# Redesigning a nanobody against a BrnT family toxin

The target was a BrnT family toxin from Alphaproteobacteria. All structures and effects here came from computer prediction, and none was confirmed by experiment.

Target sequence: MFEWDEKKNRSCKEERGFDFSIVHDFDFATAVIFADDRKDYGEIRYKAYNMIAGVLYNVVFTLRGQNLRIISIRRVHEKEGKRYGF

Starting nanobody (VHH) sequence: QVQLQESGGGLVQAGGSLRLSCAASEHTDRIIAMGWFRQAPGKEREFVAAINVLFGKTYYADSVKGRFTISRDNAKRTQYLQMSSLKPEDTAVYYCAAALRSRFPRSAEEYDYWGQGTQVTVSS

Modelled complex:
Amino acid sequence: MFEWDEKKNRSCKEERGFDFSIVHDFDFATAVIFADDRKDYGEIRYKAYNMIAGVLYNVVFTLRGQNLRIISIRRVHEKEGKRYGF
Amino acid sequence: QVQLQESGGGLVQAGGSLRLSCAASEHTDRIIAMGWFRQAPGKEREFVAAINVLFGKTYYADSVKGRFTISRDNAKRTQYLQMSSLKPEDTAVYYCAAALRSRFPRSAEEYDYWGQGTQVTVSS
């Protein structure tokens, strides 16, 4: 159901202290979601914001058949969170 | 530009049923939520129902819960509002709407594209 590039996954772990597997605790159904404003001819990216255990995250993903392909995950600081109602 | 086309409105007796449809006229991968709003003469436009396009979560105004069902056929890029147990107070112009965000689907300000509306009249 989830897929990702392992090189990006490892970079996330090294740089941010968590890897993409935290996405299993991310609730997409209640997330604030919108499409990337840039136009791409083959694939659209989505940005999702929601809490995991009281910490706000941004998840960038695409739709690949029956899978969500995770592009990046980062923690979100207070100023950005307030922009999306957190 | 997304163009939304409603259909299925009309005159129906109280207690009856009606199904509204809303189709997008072109590719709409940026749309995250679809909704229905209604406006009766002399009143402000009010929220009726909404659906998250990606994950299927639905939202309803308290006044229609249990009577109306929103659904979506993603292959046809069409949403439907099945209305049952209709009452005279459901009489209104019903508007289909589409949003580029999903957080506040009950707020009309969240919706970026609107249809022209279809009249529903419920006679007693």

Residues are numbered sequentially along each chain, without an antibody numbering scheme.

The starting design sat around the target strand running from V32 to A35. In CDR1, binder I32 lay against that strand and target Y46, while binder D29 and R30 reached target I44. In CDR2, binder L54 met target Y46, and binder F55 rested in a hydrophobic patch. In CDR3, binder S102 formed a backbone hydrogen bond with target I33, and binder R103 touched target V32 and F86.

## The three loops around the target strand

The first design combined I32P and R101F. Binder I32 had contacted target I33, F34 and Y46, while binder R101 only grazed target V32, I33, F34 and Y84. The result was a large predicted loss, and the complex could not be modelled reliably. Proline may have distorted CDR1, but the substitutions could not be separated.

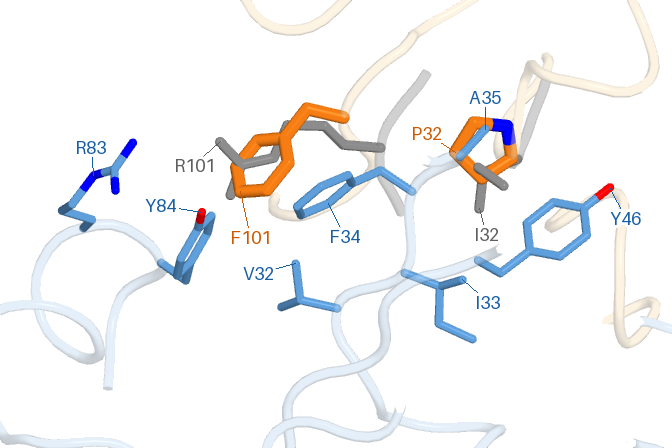
I32P and R101F near target V32, I33, F34 and Y46, with old side chains in gray, new ones in orange and target residues in blue. Dashes in these pictures mark polar contacts in a single prediction; only those that persist from model to model count as bonds in the text.

I32W, made alone, placed tryptophan where binder I32 had met target I33, F34 and Y46. The predicted effect was strongly negative, with no dependable binding orientation. The indole ring was probably too bulky for this space.

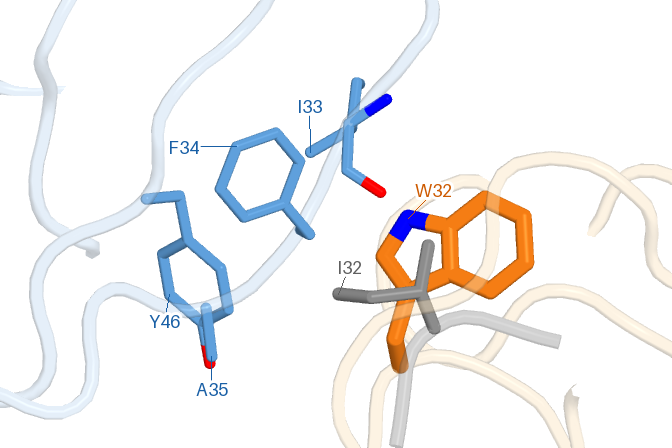
I32W beside target I33, F34, A35 and Y46.

F55L and S102D came next. Binder F55 had nestled among target F28, I33, F61 and L68, and S102 had paired with the target I33 backbone. This design was expected to be a much weaker binder, and its placement was uncertain. Leucine may have underfilled the patch, or aspartate may have been repelled by backbone carbonyls.

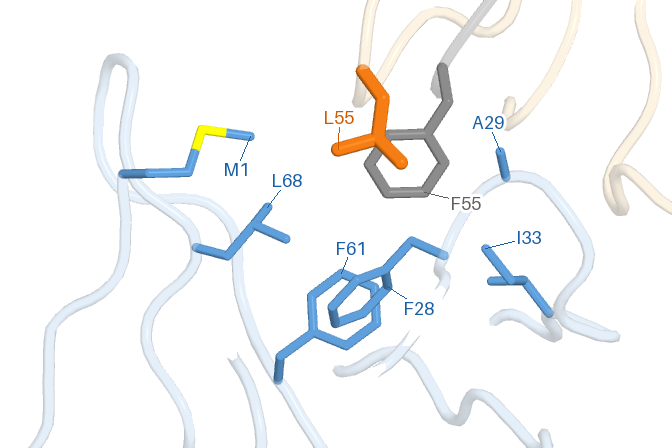
F55L among target F28, I33, F61 and L68.

F55G removed the ring from that patch, while R101L replaced the arginine skimming the target strand. A large predicted loss followed, without a trustworthy model of the complex. Losing the ring was a plausible cause, though leucine's part remained unknown.

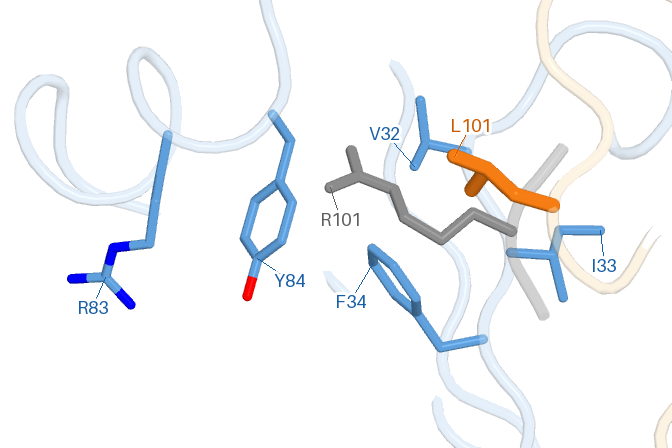
R101L near target V32, I33, F34 and Y84.

Another design joined D29K, L100V and R103L. Binder D29 had touched target I44 and hydrogen-bonded through its backbone to target Y46. Binder L100 had brushed target I33 to A35, and R103 had lain against target V32 and F86. The predicted effect was sharply negative. With no reliable structure, neither the charge changes nor the shorter valine could be singled out.

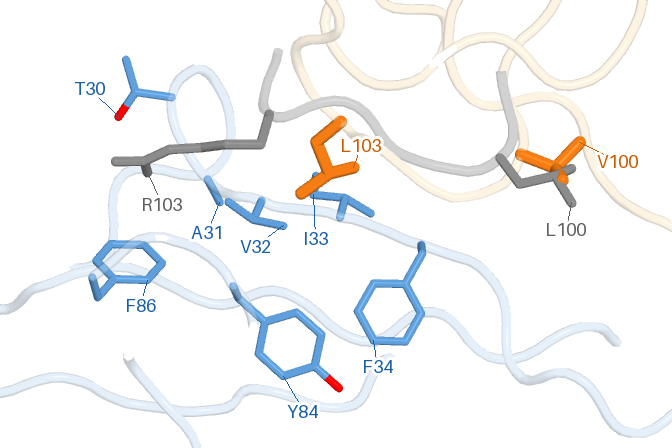
R103L and L100V laid onto the earlier design's pose, near target V32, I33, F34 and F86.

F55A, R101Y and R103W shrank the binder residue in the hydrophobic patch and replaced both arginines near target V32 with aromatics. The design was expected to bind far more weakly and found no convincing position. An emptied patch or a crowded CDR3 could each have been responsible.

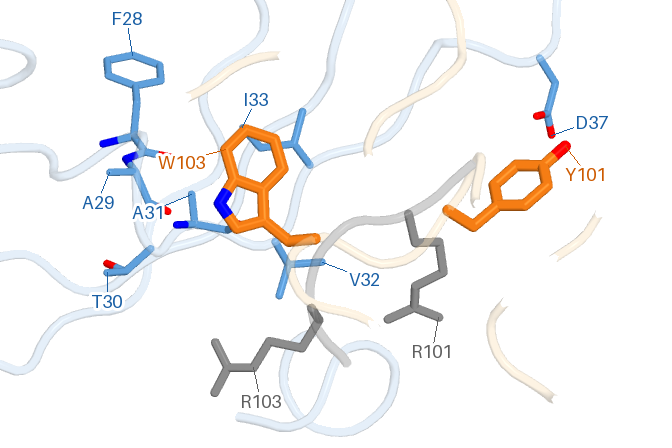
R103W and R101Y laid onto the earlier design's pose, with target A31, V32 and I33.

R101I on its own replaced the arginine that had made only glancing contact with target V32, I33, F34 and Y84. It brought a large predicted gain and became the best design so far. Binder I101 settled against target V32 and F34, although binder R30 lost contact with target D37. A compact, branched hydrocarbon probably suited this nonpolar surface better than a long, charged side chain.

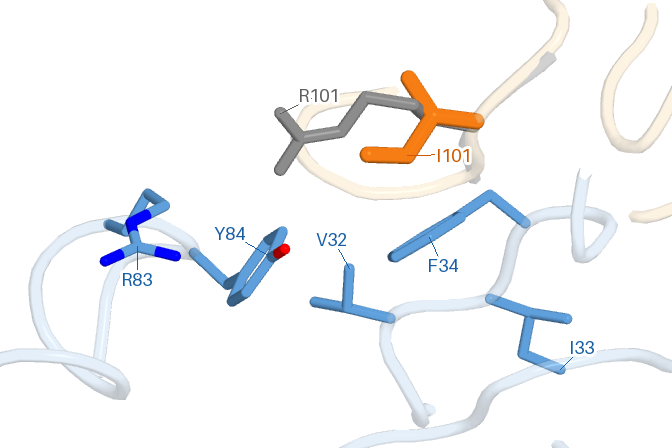
R101I beside target V32, I33 and F34.

## The CDR1 edge, the hydrophobic patch and the strand backbone

With I101 carried forward, R30S shortened a binder residue that leaned on target A35. Predicted binding was essentially unchanged, and the substitution was not kept. Serine only brushed target A35 and D37, suggesting that the arginine's contact contributed little.

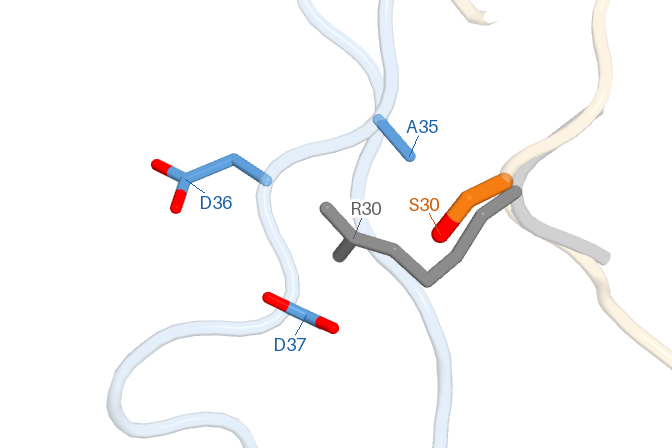
R30S near target A35, D36 and D37.

F55V was paired with S102L. Binder F55 had contacted target F28, I33, F61 and L68, and the S102 hydroxyl now bonded to the backbone of target A31 and I33. The pair produced a large predicted loss. Valine reached only target F28, while leucine touched target I33 and kept the backbone pairing but had no hydroxyl to offer. New contacts from binder L54 to target F61 and binder Y59 to target A29 apparently did not compensate.

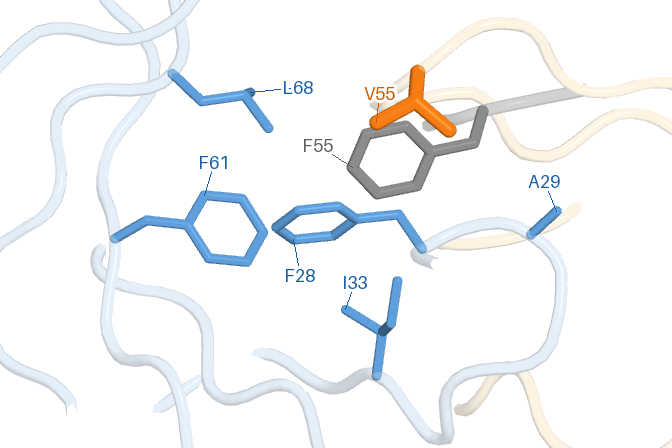
F55V with target F28, I33, F61 and L68.

N52G and S102A trimmed binder N52, which had no persistent target contact, and removed the hydroxyl bonded to target A31 and I33. The predicted effect was negative. Binder A102 retained only the backbone pairing, G52 stayed clear of the target, and L54 picked up target F61. The missing hydroxyl offered one explanation, and a looser CDR2 another.

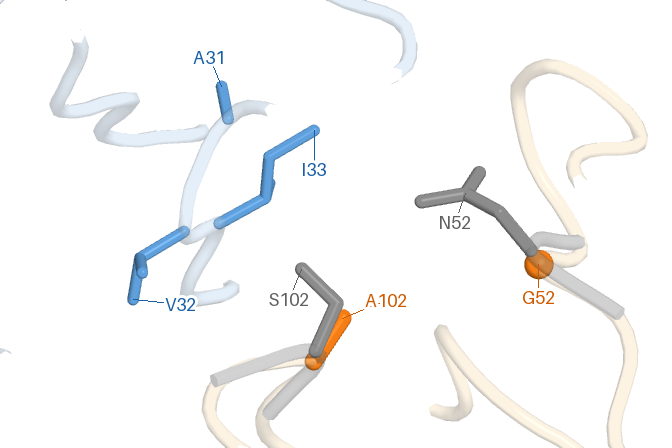
S102A and N52G with target A31, V32 and I33.

R30K and R103Y were then tried together. Binder R30 had touched target A35, while R103 lay along target V32 and Y84 and hydrogen-bonded to the target R83 backbone. This design was expected to be a far weaker binder, and no credible arrangement emerged. Since position 30 had tolerated serine, the tyrosine seemed the likelier cause.

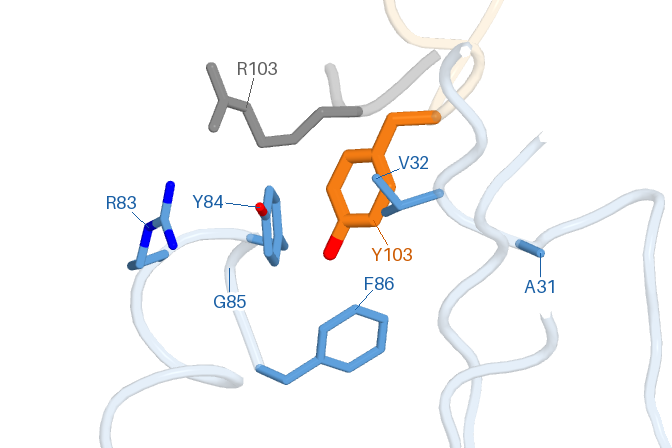
R103Y near target V32, R83, Y84 and F86.

R30L, L54I and S102Q changed the binder residues meeting target A35, target Y46 and the target A31 and I33 backbone, respectively. The outcome was a predicted loss. Binder L30 merely grazed the target, I54 kept target Y46 and added L63, and Q102 held only the backbone pairing. Glutamine may have been too long to bond as serine had, though its effect was not isolated.

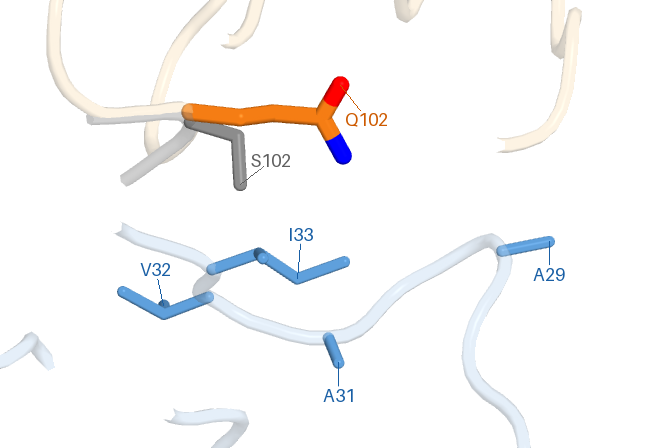
S102Q beside target A31, V32 and I33.

## Side chains along and beside the strand

I32L and F104Y altered binder I32, which contacted target I33, F34 and Y46, and binder F104, which skimmed target G85. The predicted effect was positive, making this the best design so far. Both new residues kept the same partners. Binder L54 gained target F61, while S102 lost its bond to target A31. These contacts did not clearly explain the gain or assign it to either substitution.

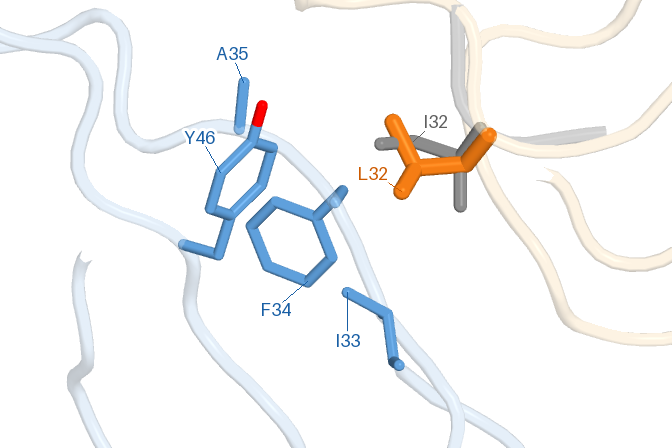
I32L among target I33, F34, A35 and Y46.

On that background came L32I, F55Y and S102T. Binder L32 had met target I33, F34 and Y46, binder F55 had filled its patch and also touched target A29, and S102 had paired with target I33. A large predicted loss resulted, with the binding geometry unresolved. Isoleucine had been accommodated before, so suspicion fell on a tyrosine hydroxyl entering nonpolar surroundings, or on the threonine.

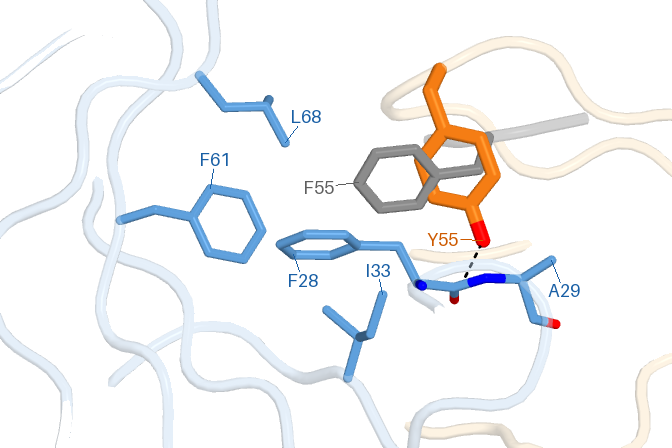
F55Y among target F28, A29, I33, F61 and L68.

L100M exchanged a binder leucine in faint contact with target I33 and F34. The predicted effect was neutral, and leucine was retained. Methionine likewise only brushed those residues and target A35, consistent with a peripheral position.

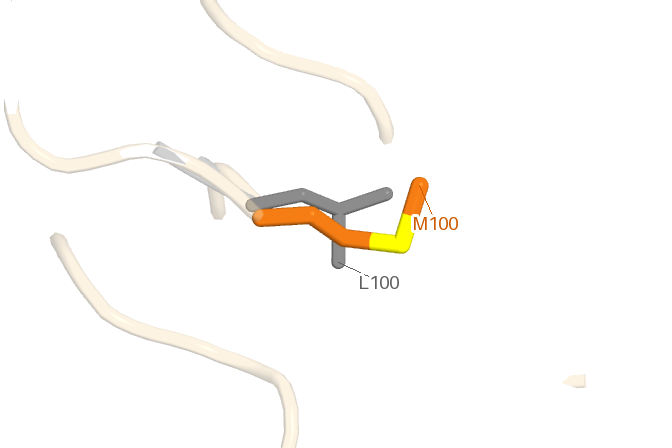
L100M, with no target residue close enough to be drawn.

I101T introduced a hydroxyl where binder I101 rested on target V32 and F34. The design was expected to be a much weaker binder. Threonine kept target F34 and bonded to the target I33 backbone, but lost target V32. Binder S102 also gained hydrogen bonds and L54 reached target I33, so nonpolar coverage at 101 appeared to matter more than these additions.

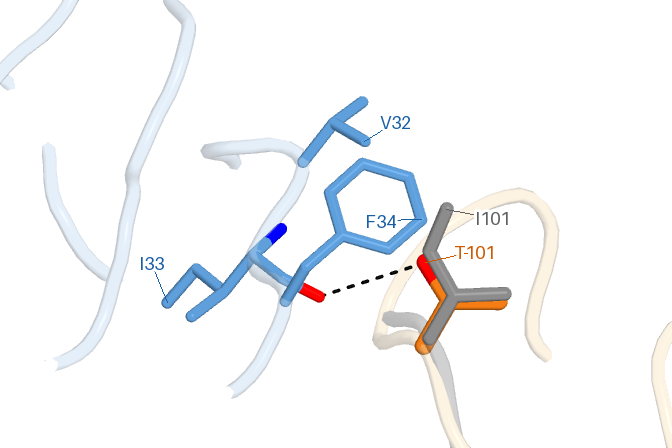
I101T beside target V32, I33 and F34.

## CDR2 and CDR3 on either side of the strand

N52T, G56S and S102T were combined. Binder N52 had grazed target A29, G56 had no lasting contact, and S102 had made only its backbone pairing with target I33. The design showed a predicted gain and became the best design so far. The binder T102 hydroxyl bonded to the backbone of target A31 and I33, while T52 and S56 made no regular contact and K57 drew back from target T30. Threonine's branch may have steadied its hydroxyl, although the CDR2 substitutions could also have contributed.

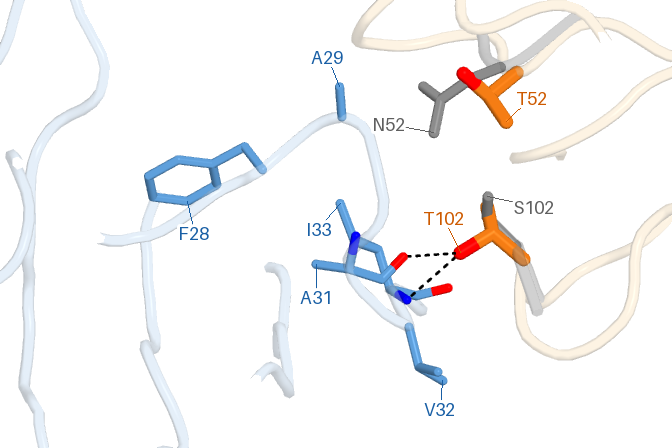
S102T and N52T near target A29, A31, V32 and I33.

K57L, Y59F and R103S followed. Binder K57 had brushed target A29 and T30, binder Y59 had brushed target A29, and R103 had engaged target V32, Y84 and the R83 backbone. The predicted effect was strongly negative. Binder L57 settled on target A29, F59 drifted out of contact, and S103 kept only target V32. Binder F55 also lost target A29 and F61. Serine's short reach probably contributed, as may the CDR2 changes.

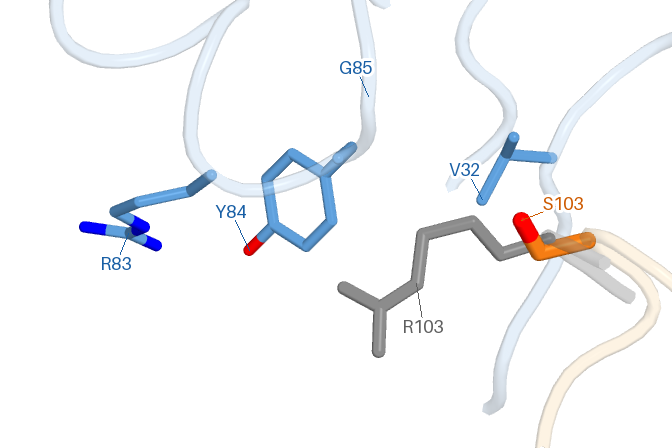
R103S with target V32, R83, Y84 and G85.

## What this target wants from a binder

The best design overall carried I32L, N52T, G56S, R101I, S102T and F104Y. It was expected to bind far more strongly than the start, and its interface was modelled with confidence.

Final sequence: QVQLQESGGGLVQAGGSLRLSCAASEHTDRILAMGWFRQAPGKEREFVAAITVLFSKTYYADSVKGRFTISRDNAKRTQYLQMSSLKPEDTAVYYCAAALITRYPRSAEEYDYWGQGTQVTVSS

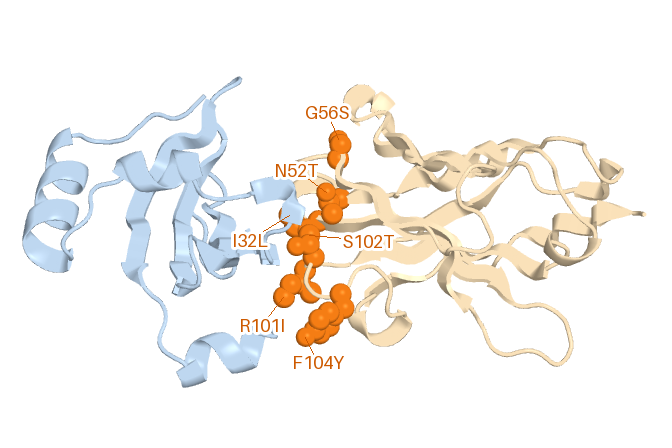
The whole final complex, with the target in pale blue, the binder in pale orange and side chains that differ from the start as orange spheres.

The predictions favored nonpolar coverage of the target strand together with hydrogen bonds to its backbone. The clearest preference was for isoleucine at binder 101, against target V32 and F34. At binder 102, they favored a small hydroxyl residue, serine or threonine, addressing target A31 and I33. Binder 32 suited leucine or isoleucine against target I33 and Y46.

They also favored keeping binder F55 among target F28, I33, F61 and L68, and binder R103, long enough to span target V32, Y84 and the R83 backbone. Every design replacing either fared much worse, though always with other substitutions present. Binder D29 and L54 flanked target Y46. Binder R30 ended in a salt bridge with target D37, but had earlier tolerated serine, just as position 100 tolerated methionine.

The predictions argued most directly against tryptophan at binder 32 and polar or charged residues at 101, and more tentatively against shrinking or hydroxylating F55, replacing R103 or removing the hydroxyl at 102.